The target is a polymerase beta nucleotidyltransferase domain-containing protein from Methanosarcinales.

Target sequence: MDETPTTLDEIAGKIVNTIHPEKIIIFGSPAYSEPTEKSDIGILVIMETAKREIERIVVVNKLIREHRKKIDFNILVKTPAEVKHRLEICDPVISETISIGKVLARRKITHKTTKPLIT

Starting antibody Fv, with VH and VL each numbered sequentially: VH: EVQLVESGGGLVQPGGSLRLSCAASGFTFISDDIHWVRQAPGKGLEWVASIDPYLGFTSYADSVKGRFTISADTSKNTAYLQMNSLRAEDTAVYYCARLVQLGVLDEVFAYWGQGTLVTVSS VL: DIQMTQSPSSLSASVGDRVTITCRASQSAFLTVAWYQQKPGKAPKLLIYSSTKLQSGVPSRFSGSRSGTDFTLTISSLQPEDFATYYCQQSNDMTSTFGQGTKVEIK

Co-folded model of the target and the binder:
Amino acid sequence: MDETPTTLDEIAGKIVNTIHPEKIIIFGSPAYSEPTEKSDIGILVIMETAKREIERIVVVNKLIREHRKKIDFNILVKTPAEVKHRLEICDPVISETISIGKVLARRKITHKTTKPLIT
Amino acid sequence: EVQLVESGGGLVQPGGSLRLSCAASGFTFISDDIHWVRQAPGKGLEWVASIDPYLGFTSYADSVKGRFTISADTSKNTAYLQMNSLRAEDTAVYYCARLVQLGVLDEVFAYWGQGTLVTVSS
Amino acid sequence: DIQMTQSPSSLSASVGDRVTITCRASQSAFLTVAWYQQKPGKAPKLLIYSSTKLQSGVPSRFSGSRSGTDFTLTISSLQPEDFATYYCQQSNDMTSTFGQGTKVEIK
Repeated sequence: MDETPTTLDEIAGKIVNTIHPEKIIIFGSPAYSEPTEKSDIGILVIMETAKREIERIVVVNKLIREHRKKIDFNILVKTPAEVKHRLEICDPVISETISIGKVLARRKITHKTTKPLIT
Repeated sequence: EVQLVESGGGLVQPGGSLRLSCAASGFTFISDDIHWVRQAPGKGLEWVASIDPYLGFTSYADSVKGRFTISADTSKNTAYLQMNSLRAEDTAVYYCARLVQLGVLDEVFAYWGQGTLVTVSS
Repeated sequence: DIQMTQSPSSLSASVGDRVTITCRASQSAFLTVAWYQQKPGKAPKLLIYSSTKLQSGVPSRFSGSRSGTDFTLTISSLQPEDFATYYCQQSNDMTSTFGQGTKVEIK
């Protein structure tokens, strides 16, 4: 039985609930052919932020530390403007991520009102 | 109730242009991707283009890249497909469809319009 | 680029028959498949999502299964309203791929 969806749902929840990204995309080379020793699973987090890229990556790595013990994740954290620019110049990593990556989570547009269900 | 209504189809000569509209109701347009999917007479479904209206990302099938432009006007809750340099092989019913996430890693076309016919003929 | 190869392209069956349609993906990573029914002159209708899950309002005679890169739609007892064309589909970020379709005709 494949447990990958349950693990990915936990990862998405930790990231979404802490840093509220616009979109999370998962991609990986080993799942499309025979795995290699260098094949990894990648996560692209798209979010608005003023932080430097290394600072963004450190935050995400801390959030998923428990999962990183089992799976070697390559983490990218880009702003929407950075993704748009990378697509315009045909960046091979970002272009591949859009072409064969899967959406793990996306920000939902909701009303500003939240009410507790039980108080 | 979620609805998508396409309009703007018709007869056009090769090399001509046409703009399709997809008017949405019953949901906030910006929250999900909008896609165009076409079906030539007697043929299967072919994905054509998509837009993420919130992030402004677009994507196109190779068969239409450079000729078709997808856009959205979120204030009018409407997506558009501008089709230029039309060819006979572009003759099809054009559907707009809303891609929604129903499960982990599972994005599907849960909502479709009824389609609009584009005929490219001399 | 993920390709979805659907078979058969058409089949003939009688009411009450068990019908099986197969879709093969060129790659298997993180893959889920949806199945759609389309009747002439109508938009496609979602039947199955996440490869095996039945959409609300769809009769239980429809089921989906997966074995590796092979995805199967099964109709356990074909009904008159089930004569239609069926498509498999998968999505990546910003792109989607459909199988070629399977026309189910009355024998």

All structures and binding effects described here are computed predictions, and none has been measured.

## Candidate 1: VH 52 and 57

In VH D52->W + F57->E, the old aspartate forms a salt bridge with target K23, and the phenylalanine rests on target V83 and K84. The pair is predicted to weaken binding sharply, leaving no reliable complex. Losing either the charge pairing or the nonpolar contact could be responsible.

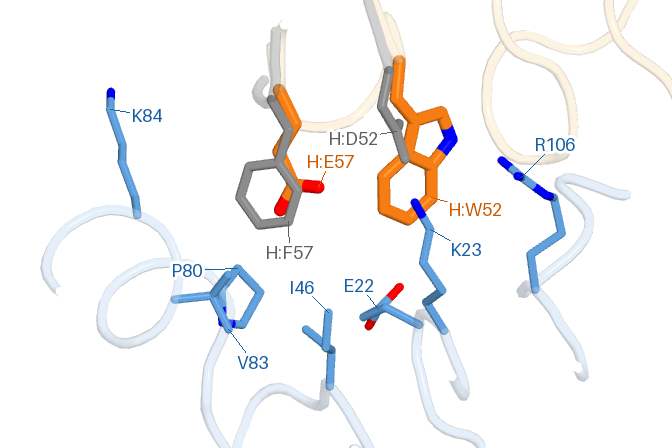
VH D52->W + F57->E overlaid on the lead's pose near target K23, V83 and K84, with old side chains gray, new ones orange and target residues blue. Only one of the repeated predictions is pictured each time, with dashes for its possible hydrogen bonds; the description keeps to bonds found in a majority of the models.

## Candidate 2: VH 59

VH S59->D replaces a serine with no lasting target contact. By the model, this candidate is far less likely to bind. Its placement is uncertain, and the original contacts offer no explanation.

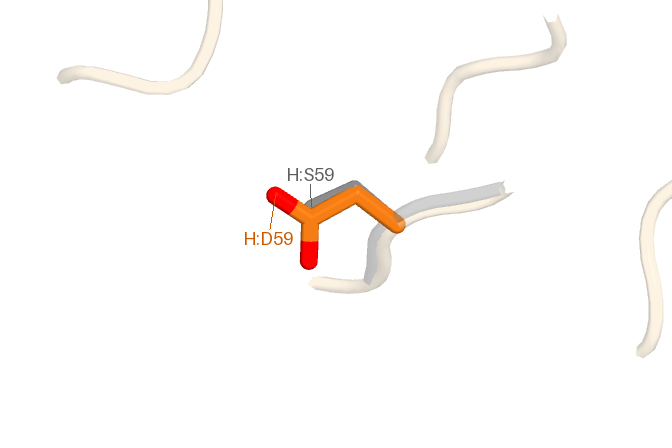
VH S59->D overlaid on the lead's pose, with no target residue close enough to show.

## Candidate 3: VH 30 and 57, VL 28 and 93

The changes are VH I30->L + F57->E + VL S28->P + D93->E. VH I30 grazes target I109, VH F57 covers target V83 and K84, and VL S28 has no steady partner. VL D93 pairs with target K23, lies against I25, I98 and V103, and bonds backbone to backbone with G101.

Predicted binding diminishes greatly, and no dependable pose emerges. Glutamate may be too long for the snug VL 93 site, but the loss of VH F57 is also suspect.

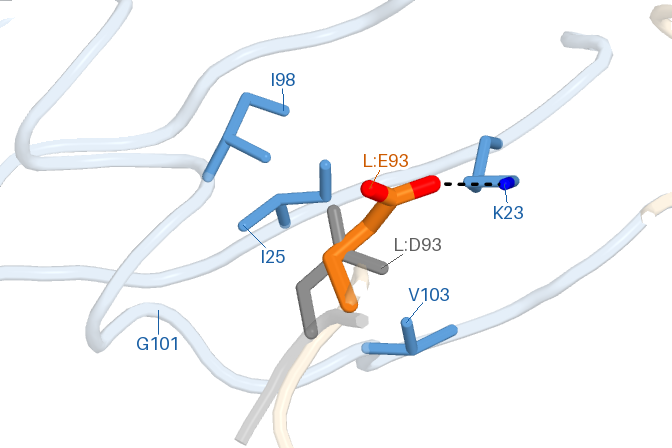
VL D93->E among target K23, I25, I98, G101 and V103.

## Candidate 4: VL 29 and 92

VL A29->M + N92->V alters an alanine that brushes target A31 and Y32, and an asparagine that contacts target S99 and I100, hydrogen-bonding to the I100 backbone. Binding is predicted to weaken severely, with no settled pose. Valine's side chain cannot hydrogen-bond, a plausible cause, though it is not tested alone.

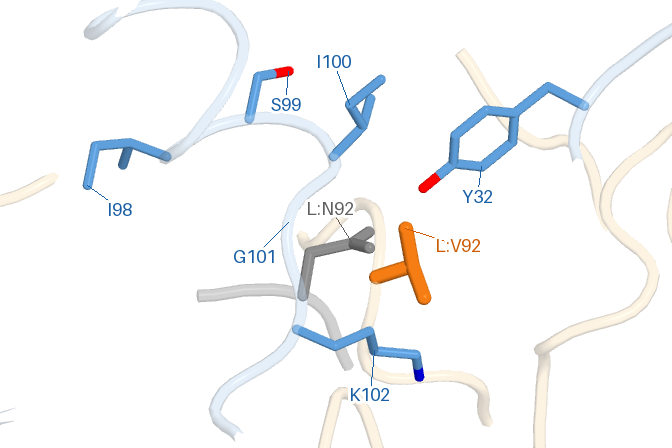
VL N92->V overlaid on the lead's pose beside target S99, I100 and K102.

## Candidate 5: VH 57

VH F57->M exchanges the ring against target V83 and K84 for a flexible nonpolar chain. The model finds binding much less likely and cannot place the antibody confidently. Hydrophobicity alone seems insufficient here; the ring's flat, rigid shape probably matters.

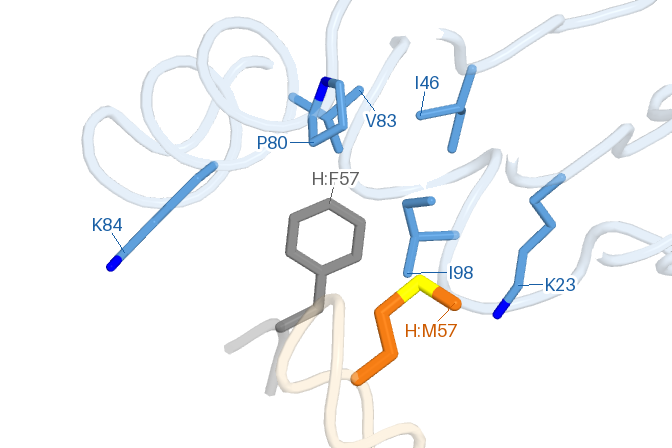
VH F57->M near target I46, V83 and K84.

## Candidate 6: VH 28

VH T28->I changes a threonine that has no consistent partner. This is predicted to strengthen binding, and the candidate becomes the current lead.

The isoleucine settles against target I109, T110 and H111, probably helping by burying nonpolar surface. VH I30 gains target T113, while VH Y54 trades target E22 for P116 and L117. VH S31 loosens from target I109.

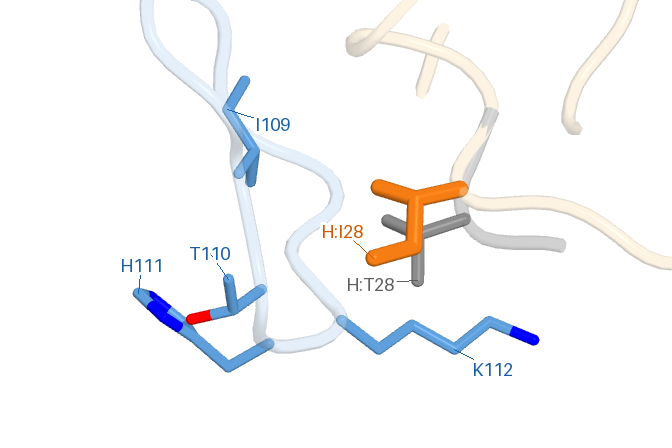
VH T28->I beside target I109, T110 and H111.

## Candidate 7: VH 54 and 57, VL 30 and 93

Next comes VH Y54->S + F57->Y + VL F30->W + D93->F. In the current lead, VH Y54 touches target I109, P116 and L117, and VH F57 touches target I46, V83, K84 and L87. VL F30 nestles against target I26, F27, G28 and I41, while VL D93 pairs with target K23.

A steep drop in binding is predicted, without a trustworthy pose. Crowding and lost contacts are both plausible, and no single change can be blamed.

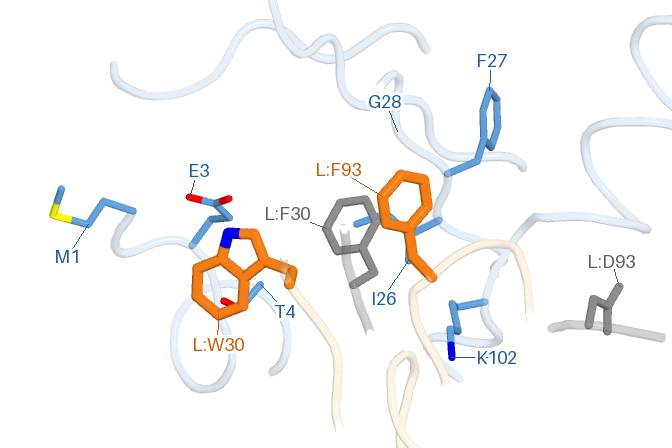
VL F30->W + D93->F overlaid on the lead's pose near target I26, F27, G28 and K102.

## Candidate 8: VH 28, 31, 54 and 57

VH I28->T + S31->R + Y54->A + F57->P restores the threonine where isoleucine meets target I109 to H111. It also replaces a serine skimming target R106 and I109, and the rings on target P116 and V83.

This set is far less likely to bind, by the model, and finds no clear pose. It strips away much nonpolar surface and adds positive charge near target R106, either of which could hurt.

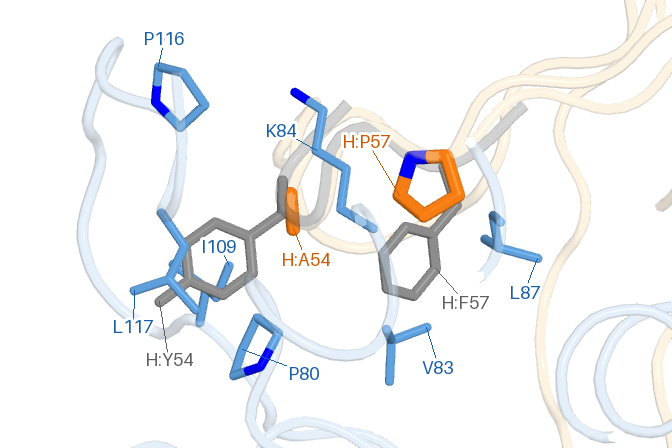
VH Y54->A + F57->P overlaid on the lead's pose near target V83, L87, I109 and P116.

## Candidate 9: VH 53

VH P53->K replaces a proline only lightly touching target P116. The change is predicted to diminish binding greatly, leaving the complex undefined. So slight a contact explains little; the proline may instead hold CDR-H2 in shape.

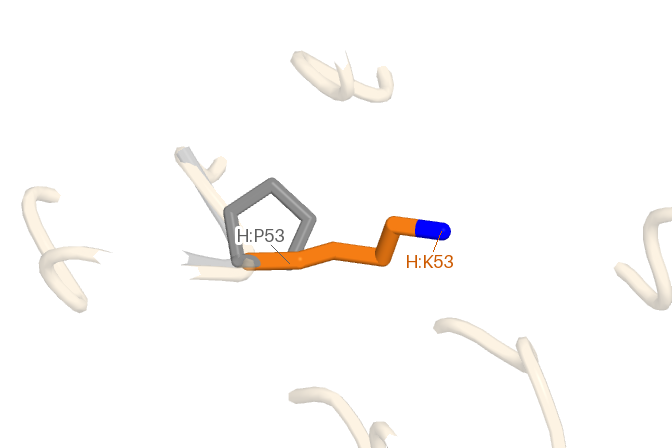
VH P53->K overlaid on the lead's pose, with no target residue within drawing range.

## Candidate 10: VH 33

VH D33->N neutralizes an aspartate that forms a salt bridge with target R106. The model predicts a boost in binding, making this the current lead.

The asparagine only grazes target R106, which now pairs with VL D93. The arginine may be better served by its new partner, though the contacts do not fully explain the gain.

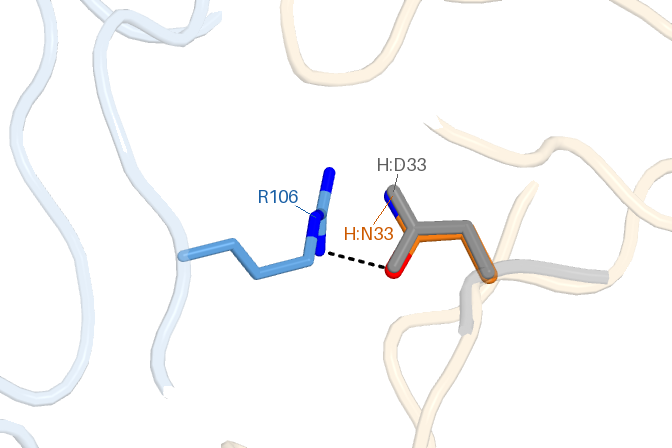
VH D33->N beside target R106.

## Candidate 11: VH 55

In VH L55->D, the outgoing leucine lies against target E22, P80 and L117. Much weaker binding is predicted, and no credible pose results. Aspartate probably covers this patch poorly and is repelled by target E22.

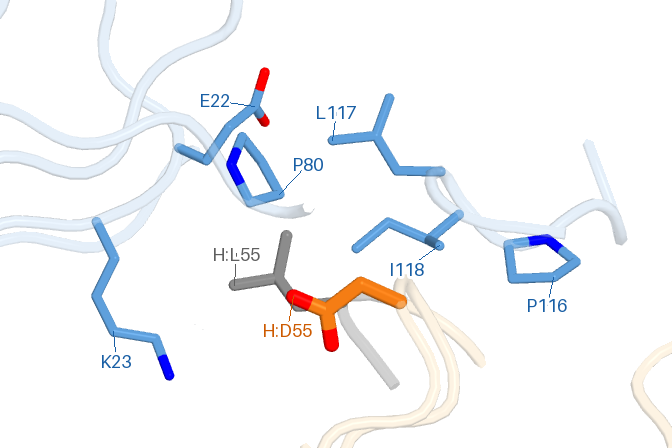
VH L55->D overlaid on the lead's pose near target E22, P80 and L117.

## Candidate 12: VH 31 and VL 29

VH S31->N + VL A29->M changes a serine at the fringe of target R106 and I109, and an alanine now resting on target P30. Together they are predicted to strengthen binding, and both enter the current lead.

VH N31 hydrogen-bonds to the target I109 backbone and, through its own backbone, to R106, while lying against K108. VL M29 spans target G28 to P30. VH D32 gains a salt bridge with target K108, though VH Y54 and L55 release target L117. Either change may drive the gain. The methionine's acceptance here casts suspicion on the valine in candidate 4.

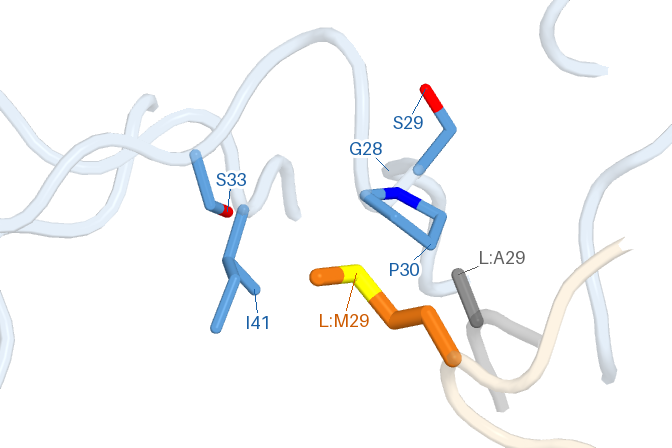
VL A29->M alongside target G28, S29 and P30.

## Candidate 13: VH 30, 59 and 99, VL 93

This candidate carries VH I30->D + S59->D + L99->Q + VL D93->N. VH I30 contacts target I109, VH S59 and L99 lack steady partners, and VL D93 bridges target K23 and R106. By the model it is more likely to bind, so it takes over as the current lead.

VH D30 forms a salt bridge with target K112, VH D59 hydrogen-bonds to target S99, and the VH Q99 backbone bonds to target R106. VL N93 hydrogen-bonds to target K23 and the I98 backbone, retaining the G101 link. Target R106 now pairs with VH D32.

This polar network probably helps, but credit cannot be divided. VH S59->D alone was predicted to be very harmful, so its effect apparently depends on context.

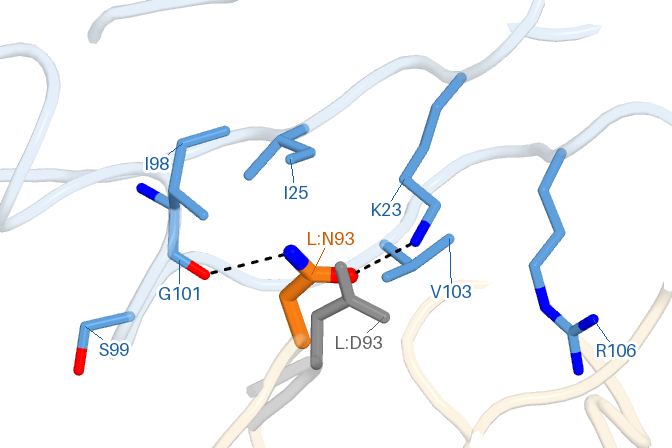
VL D93->N among target K23, I98, G101 and R106.

## Candidate 14: VH 31

VH N31->D charges the asparagine that touches target K108 and bonds to R106 and I109. Predicted binding is essentially unchanged, so the current lead stays.

Aspartate preserves those contacts, but VH D30 loses its bridge to target K112, and VH R98 approaches the like-charged target K108. These shifts may cancel any benefit from the added charge.

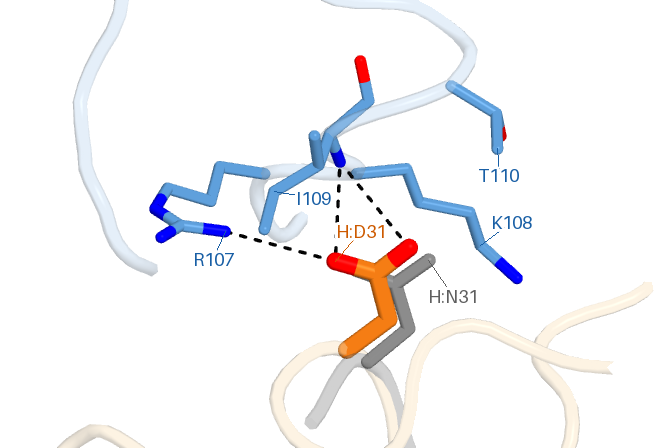
VH N31->D near target R107, K108 and I109.

## What the predictions favor

Candidate 13 is the best overall, with a confidently modelled interface and far stronger predicted binding than the start. It carries VH T28->I + I30->D + S31->N + D33->N + S59->D + L99->Q + VL A29->M + D93->N.

Final sequence: VH: EVQLVESGGGLVQPGGSLRLSCAASGFIFDNDNIHWVRQAPGKGLEWVASIDPYLGFTDYADSVKGRFTISADTSKNTAYLQMNSLRAEDTAVYYCARQVQLGVLDEVFAYWGQGTLVTVSS VL: DIQMTQSPSSLSASVGDRVTITCRASQSMFLTVAWYQQKPGKAPKLLIYSSTKLQSGVPSRFSGSRSGTDFTLTISSLQPEDFATYYCQQSNNMTSTFGQGTKVEIK

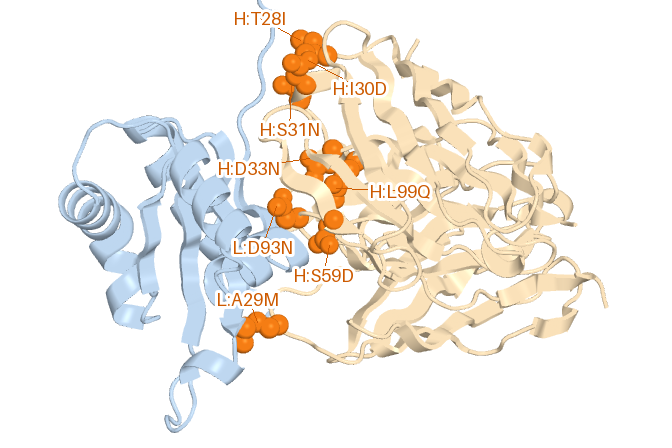
The final complex, with the target pale blue, the binder pale orange and side chains that differ from the start as orange spheres.

The predictions favor nonpolar anchors: phenylalanine at VH 57 on target V83 and L87, leucine at VH 55 on target P80, and isoleucine at VH 28 on target I109. VL F30 and VH V104 and L105 cover the patch around target L8, though none is tested alone.

Polar groups surround these anchors. VH D52 meets target K23, VH D32 and E107 meet target R106, and VH D30 meets target K112. VL N92 and N93 hydrogen-bond along target I98 to K102. More negative charge is not automatically better: the model prefers asparagine at VH 33 and is indifferent between asparagine and aspartate at VH 31.

The predictions argue against replacing VH F57, putting an acid at VH 55 or lysine at VH 53, and introducing VH D59 alone. Less certainly, they discourage larger side chains at VL 93 and the loss of polar groups at VH 52 and VL 92.